The target, a protein-glutamate methylesterase from Cytophagales (possibly one domain of it): MSASLMINSPIKCLIIDDDIFSARIIQKFTADTDILELVGTANGGIEAASILRDTSVDVLFLDIEMPDMSGLDLLTTIQNKDLLVIVTSASREYAVEAFEQNVIDYLVKPITYSRFLIAVQKAHERLNQRQQTSAPADFTFVKVEQKLIKIYFADIQYIEALGDYVHIVSNGKKTIVYATLKATVSRFPASKFIRVHRSFIVNIDAITAVEGNNVAISNKFIPIGATYAKSVLQLLSKY

The starting design, a 75-residue minibinder: SERYRRKVEEDLAAQQAEAPEVIQEMFDDPDSGVDYVIVWGGISKDGILYLFLDFYDEDGEEIDSYAAQSDLLAD

Folding the sequences together gives this model.
């Protein structure tokens, strides 16, 4: 893997601040920072919404102390969960509330360049993590003796613990891996796999029926352990 | 208050004293390409005194900038 290919395009940022001086200082810091590209400025929520509708933005520099609509209210109105937000404010008063809205950082005015860079680095790291996981894998590699075997999640029916090994059962095939079920459940997508018993993990898509304390997969009934029953029923109620 | 006014005057004077040196350094640099500077600033709604020096080349392209900030309410 080449680290130089993770984020090669500039980080697109938007400034929302009704104070022309504050906006200018962030604009200057953005110009001084090679990985950033300023795509616009807005002096309020209406102008911001227009820009966000028409322009791709990665990071938002948001003043929460605007007269017509507070920046915190704007945060609750923004529906793009991929948008990273760095809050600016003259006061520390709103910091706890801002972090409850999952903002990246909170910058207290006057904003120094060094503090600005720390916030930008946090956003950069978050975007790099997102790029690494932006296309969820539909397969994994498991180690069998001294080699790695590719296994597609869609092919797996269930996984059974037997001694020090797990048996990954696909349509008519078993792959035997030295691992625990605990380690295995943490590595497989939780949206597709559920542990139903101390000895079993099942692919939700392979379940054909739930009857009594069992799940049916193909021609096999897999027991639901007593300590797993509540979580299993809670999860399956979504469907 | 008289204390607030005195702080404004002191911070403004400090910024104004520094600005000519920054301007001189830019115009003395033969590689800068600077042709003119726009000086502006003021006191924000949050009580911060700003000074901006925006430097431009002969084509009107911004080539550099300088900014100073002073929190007038800090004490």

The site on the target includes a helical face bearing Phe21, Arg24, Ile25 and Lys28, an acidic cluster of Asp17, Asp18, Asp19, Asp63 and Glu65, and loop residues Ala90, Lys109, Pro110 and Ile111. The binder meets it with three strands and their loops. All structures and effects on binding here come from computation, not experiment. Each round edits the binder's best version so far, called the current lead.

## Round 1: Tyr50 to Phe

Tyr50, on the binder's second strand, rests against the target's Phe21 and Ile25. Is Phe tolerated here without loss of affinity?

Prediction: Yes, with affinity about unchanged, and the edit is not kept. Phe touches the same residues, suggesting that the ring matters more than the hydroxyl. Nearby, binder Ser44 gains contact with target Phe21, and binder Lys45 with target Asp19.

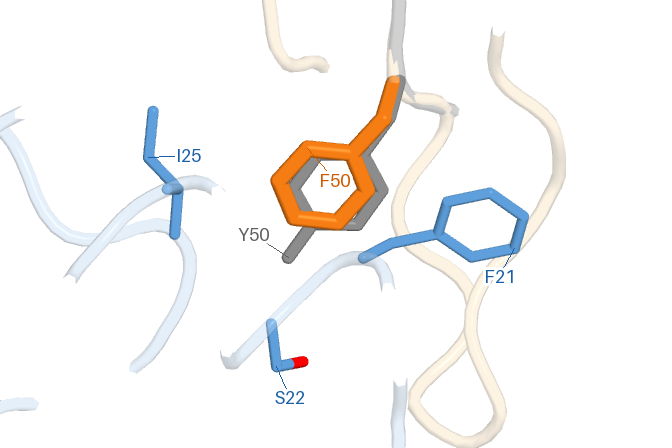
Tyr50 to Phe beside target Phe21 and Ile25, with the old side chain gray, the new one orange and target residues blue. In every panel, a dashed line is a polar contact in that particular model; the text goes by what most predictions agree on, which may be fewer bonds.

## Round 2: Lys45 to Glu

The binder's loop residue Lys45 forms salt bridges with target Asp18 and Asp63 and hydrogen-bonds to the backbone of Glu65. Does the Glu variant bind less well than the current lead?

Prediction: Yes, less well. Glu holds no lasting contact, probably because the acidic cluster repels it.

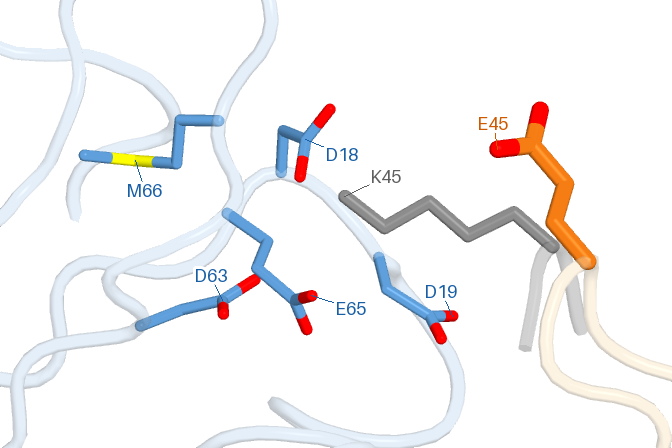
Lys45 to Glu, with target Asp18, Asp63 and Glu65.

## Round 3: Asp46 to Val

In the same binder loop, Asp46 pairs with target Lys109 and touches Ala90, but lies near the like charges of Asp19 and Glu65. How would the binder fare with Val instead?

Prediction: Likely worse. Val keeps only the Ala90 contact, and binder Lys45 loses its hydrogen bond to target Glu65. The salt bridge seems worth more than relief from repulsion.

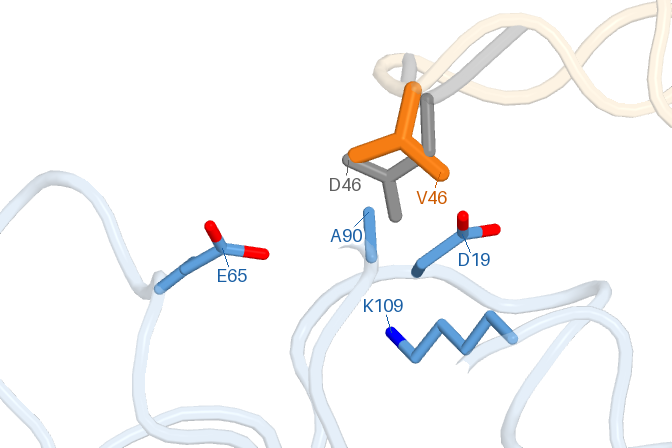
Asp46 to Val, with target Asp19, Glu65, Ala90 and Lys109.

## Round 4: Asp46 to Glu, Gln69 to Glu

Binder Asp46 pairs with target Lys109. Gln69, on the third strand, touches target Ile25 and Pro110 and hydrogen-bonds to the backbone of Ile111. What is the expected effect of making both Glu?

Prediction: Much weaker binding, with no reliable bound arrangement. A longer acid may fit poorly at 46, or losing the amide at 69 may break its hydrogen bond; the two cannot be separated.

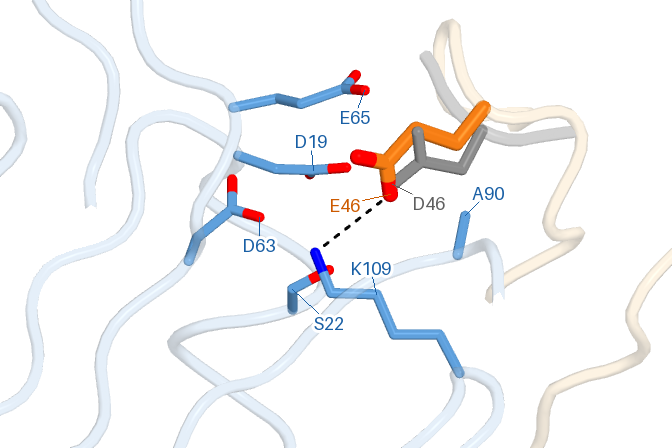
Asp46 to Glu, with target Asp19, Glu65 and Lys109.

## Round 5: Ser44 to Tyr

Ser44, on the binder's first strand, only grazes target Asp19 and Phe21. Is Tyr tolerated in its place?

Prediction: No, affinity falls sharply, and the binder finds no convincing placement. There is probably too little room for a ring.

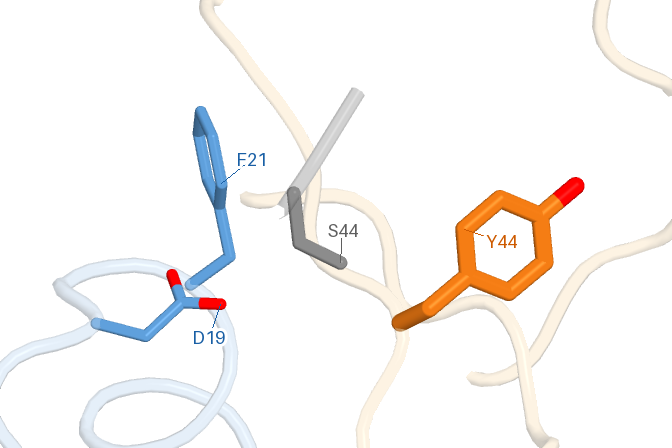
Ser44 to Tyr, overlaid on the earlier design's pose beside target Asp19 and Phe21.

## Round 6: Phe52 to Leu, Gln69 to Leu

Phe52, on the binder's second strand, lies against target Phe21, Arg24 and Ile25, while Gln69 bonds to the backbone of target Ile111. Does the double Leu variant bind less well?

Prediction: Yes, far less well, and its position on the target is uncertain. Leu offers neither a broad aromatic face nor a side-chain hydrogen bond, and either loss could be responsible.

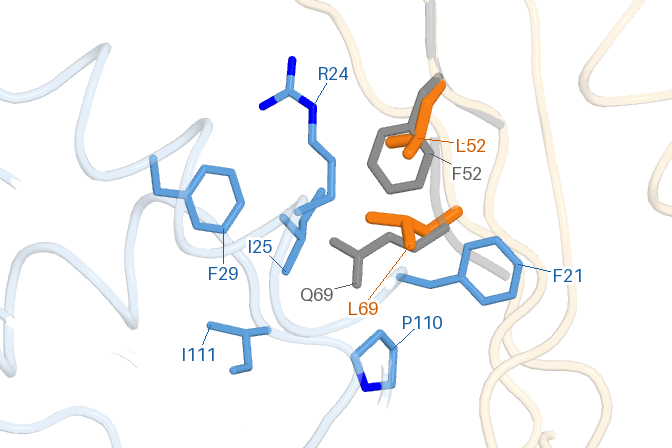
Gln69 to Leu and Phe52 to Leu, overlaid on the earlier design's pose with target Phe21, Ile25, Pro110 and Ile111.

## Round 7: Asp71 to Trp

Asp71, on the binder's third strand, touches target Pro110. Were the binder to carry Trp here, how would it fare?

Prediction: Likely worse. Trp still touches Pro110, and binder Leu12 now reaches it too. The contacts do not explain the decline.

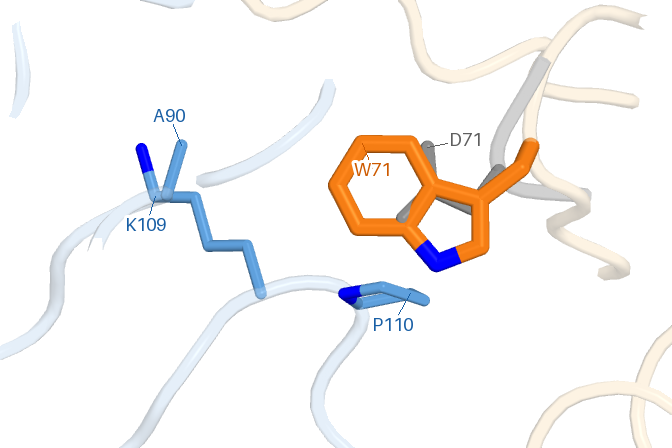
Asp71 to Trp, with target Ala90, Lys109 and Pro110.

## Round 8: Gly47 to Asp

Gly47, on the binder's second strand, has no lasting contact with the target. What effect should Asp have?

Prediction: Stronger binding, and this becomes the current lead. Asp47 also stays clear of the target, but binder Ser44 now touches target Phe21, and binder Lys45 meets target Asp19, adding a backbone hydrogen bond. Asp may steady the neighboring loop, though the same contacts bring no gain in round 1.

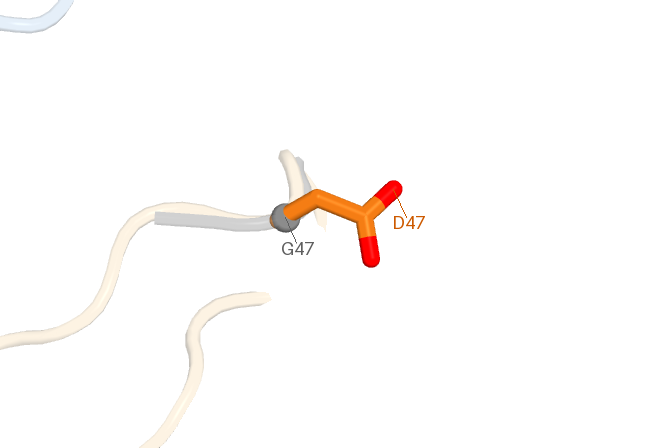
Gly47 to Asp, with no target residue close enough to draw.

## Round 9: Tyr50 to Phe

With Asp47 in place, binder Tyr50 still rests against target Phe21 and Ile25. Is Phe tolerated in this setting?

Prediction: Yes, and affinity improves, so Phe50 joins the current lead. Its partners are unchanged. A wholly nonpolar ring plausibly suits this hydrophobic patch, but round 1 suggests that the benefit depends on the surrounding sequence.

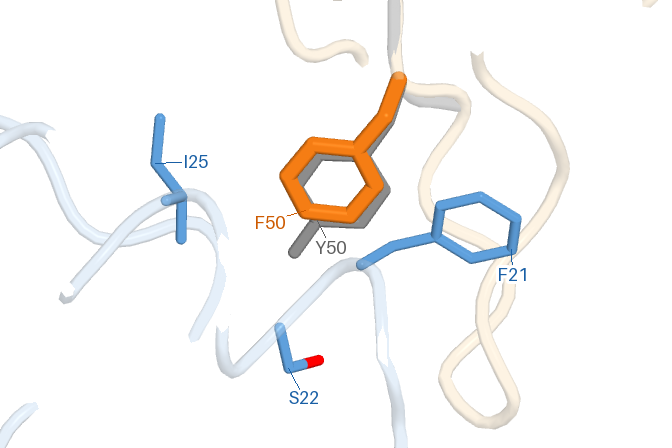
Tyr50 to Phe, with target Phe21, Ser22 and Ile25.

## Round 10: Trp40 to Phe

Trp40, on the binder's first strand, lies against target Phe21 and Arg24. Does the Phe variant bind less well than the current lead?

Prediction: Yes, less well. Phe reaches both residues, but its smaller ring may cover them less fully.

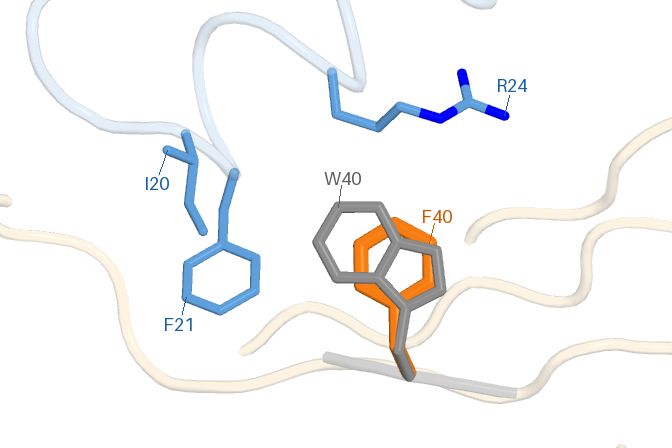
Trp40 to Phe, with target Ile20, Phe21 and Arg24.

## Round 11: Ile38 to Val

Ile38, also on the binder's first strand, makes no persistent target contact. How would Val fare?

Prediction: Likely on par, and the current lead stands. Val likewise stays off the target, and as another branched, strand-friendly residue it probably changes little.

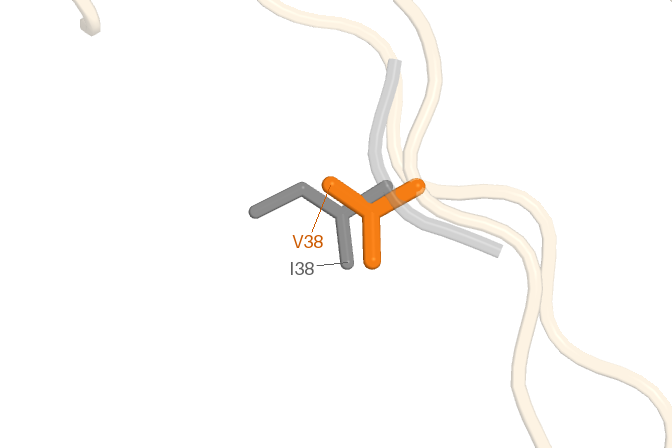
Ile38 to Val, with no target residue in range.

## Round 12: Asp11 to Ser, Glu62 to Leu

Asp11, in the binder's first helix, has no regular target partner, while its loop residue Glu62 forms a salt bridge with target Arg24. What should Ser11 and Leu62 together do to binding?

Prediction: Diminish it greatly. Neither new residue engages the target. The lost salt bridge is the natural suspect, although an effect of Ser11 on the helix cannot be excluded.

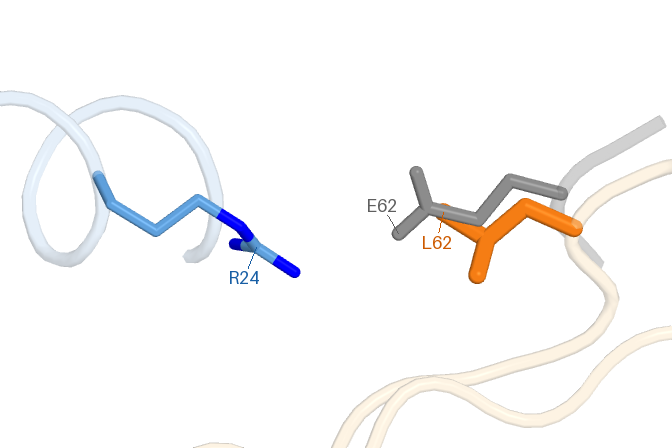
Glu62 to Leu, with target Arg24.

## Round 13: Gln16 to Leu, Trp40 to Phe

Gln16, in the binder's first helix, holds no target contact, while Trp40 covers target Phe21 and Arg24. Are Leu16 and Phe40 tolerated together?

Prediction: Yes, with affinity about unchanged, and neither is kept. Phe40 touches only Arg24, and binder Ser44 loses target Phe21. Since Phe40 alone does worse, Leu16 seems to compensate, though it gains no target contact that would explain how.

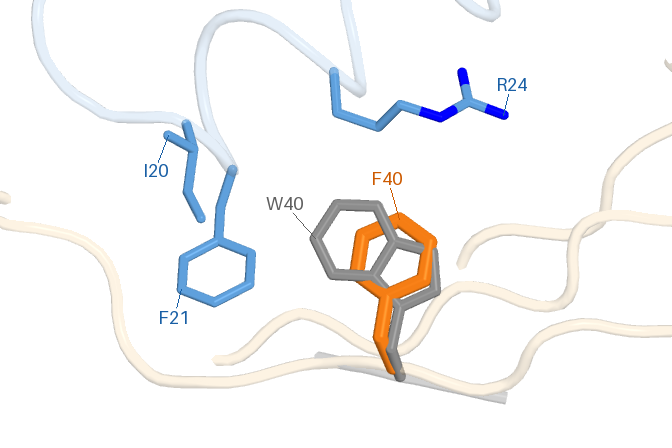
Trp40 to Phe, shown near target Ile20, Phe21 and Arg24.

## Round 14: Glu9 to Arg, Gln15 to Met

Glu9 and Gln15 sit in the binder's first helix, without stable target contacts. Does the variant with Arg9 and Met15 bind less well?

Prediction: No, it binds better, and both edits enter the current lead. Neither residue engages the target, so contacts give no explanation. An effect on the binder's fold or net charge is possible, and neither edit can be credited alone.

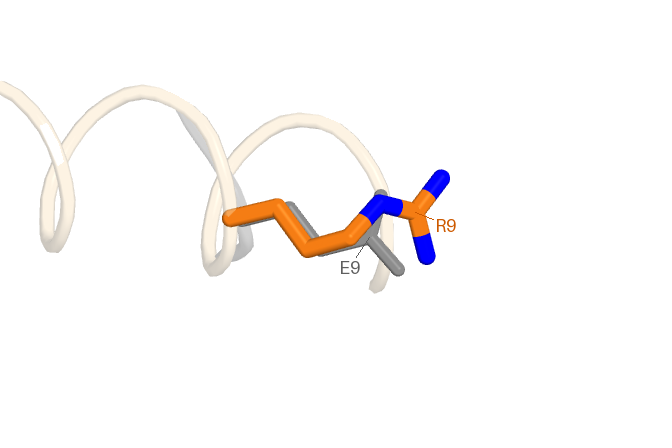
Glu9 to Arg, with no target residue near enough to show.

## Round 15: Lys45 to Leu

Binder Lys45 now engages target Asp18, Asp19, Asp63 and Glu65, while lying near the like charge of Lys109. How would the binder fare with Leu here?

Prediction: Likely far worse. Only the backbone hydrogen bond to Asp19 survives. Taken with round 2, this suggests that the cluster needs a positive charge, and that a long nonpolar side chain is no substitute.

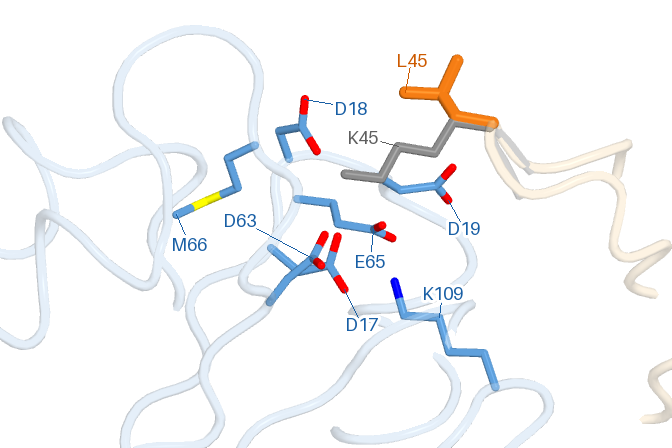
Lys45 to Leu, with target Asp18, Asp19, Asp63, Glu65 and Lys109.

## Round 16: Phe50 to Tyr, Asp54 to Glu

On the binder's second strand, Phe50 meets target Phe21 and Ile25, and Asp54 pairs with target Arg24. What is the expected effect of Tyr50 with Glu54?

Prediction: Weaker binding. Both keep their partners, and Glu54 also leans against Arg24. However, binder Lys45 loses target Asp19, and binder Asp46 moves near that like charge. Undoing round 9 may account for the decline, leaving Glu54's share unknown.

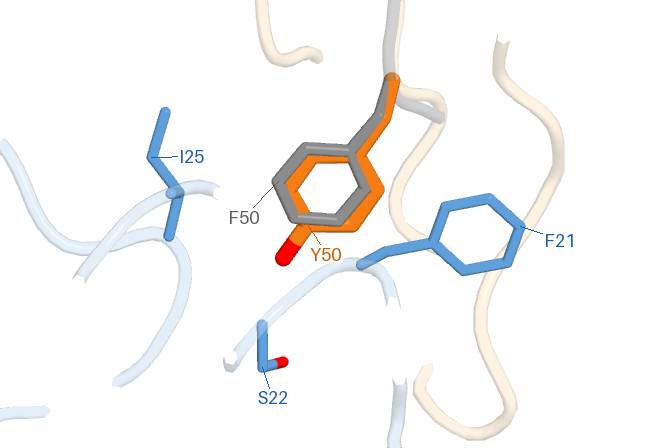
Phe50 to Tyr, with target Phe21, Ser22 and Ile25.

## Round 17: Gly42 to Trp

Gly42, on the binder's first strand, just brushes target Phe21. Is Trp tolerated here?

Prediction: No, affinity drops steeply, and no dependable complex emerges. Glycine probably leaves space for Phe21 that a large ring would block.

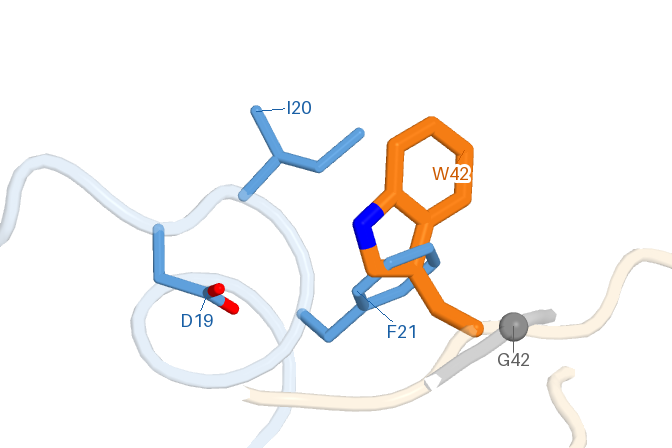
Gly42 to Trp, overlaid on the earlier design's pose with target Asp19, Ile20 and Phe21.

## Round 18: Ala67 to Ile, Asp71 to Glu

On the binder's third strand, Ala67 touches target Lys28 and Asp71 touches target Pro110. Does the variant with Ile67 and Glu71 bind less well?

Prediction: Yes, far less well. Both contacts remain, and binder Asp64 gains a salt bridge with target Lys28. Ile67 also reaches target Ile25, which binder Phe52 loses. The bulkier Ile may crowd out that ring, but Glu71 could contribute too.

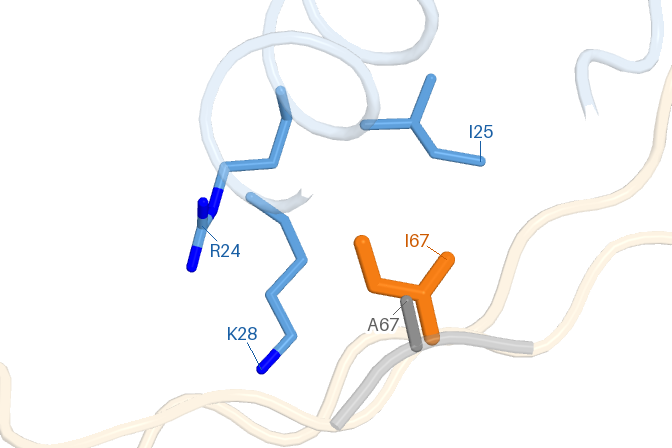
Ala67 to Ile, with target Arg24, Ile25 and Lys28.

## What this target wants

The best design carries Glu9 to Arg, Gln15 to Met, Gly47 to Asp and Tyr50 to Phe. It is predicted to bind far better than the start, with a confidently modelled interface.

Its sequence: SERYRRKVREDLAAMQAEAPEVIQEMFDDPDSGVDYVIVWGGISKDDILFLFLDFYDEDGEEIDSYAAQSDLLAD

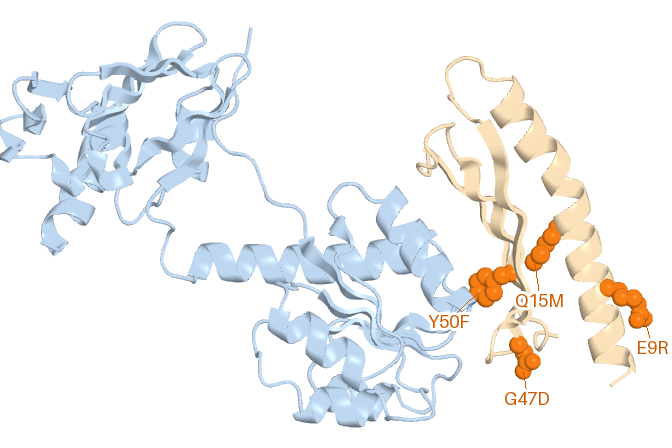
The final complex, with the target pale blue, the binder pale orange and side chains that differ from the start as orange spheres.

The predictions favor aromatic residues over the target's Phe21, Arg24 and Ile25: binder Trp40, Phe50 and Phe52. Around them they favor complementary charges, most clearly binder Lys45 in the acidic cluster, then Asp46 against target Lys109, and Asp54 and Glu62 against target Arg24. Binder Ile48 rests on target Lys109 and Pro110, and Gln69 bonds to the backbone of target Ile111. Ile48 is untested, and the evidence for positions 52, 54, 62 and 69 comes only from paired edits. Away from the target, the predictions favor Asp47 and the pair Arg9 and Met15.

They disfavor large rings at binder positions 42, 44 and 71, an acidic or nonpolar residue at 45, Val at 46 and, less certainly, added bulk at 67. The favored binder stays small where the surfaces approach closely and keeps its salt bridges.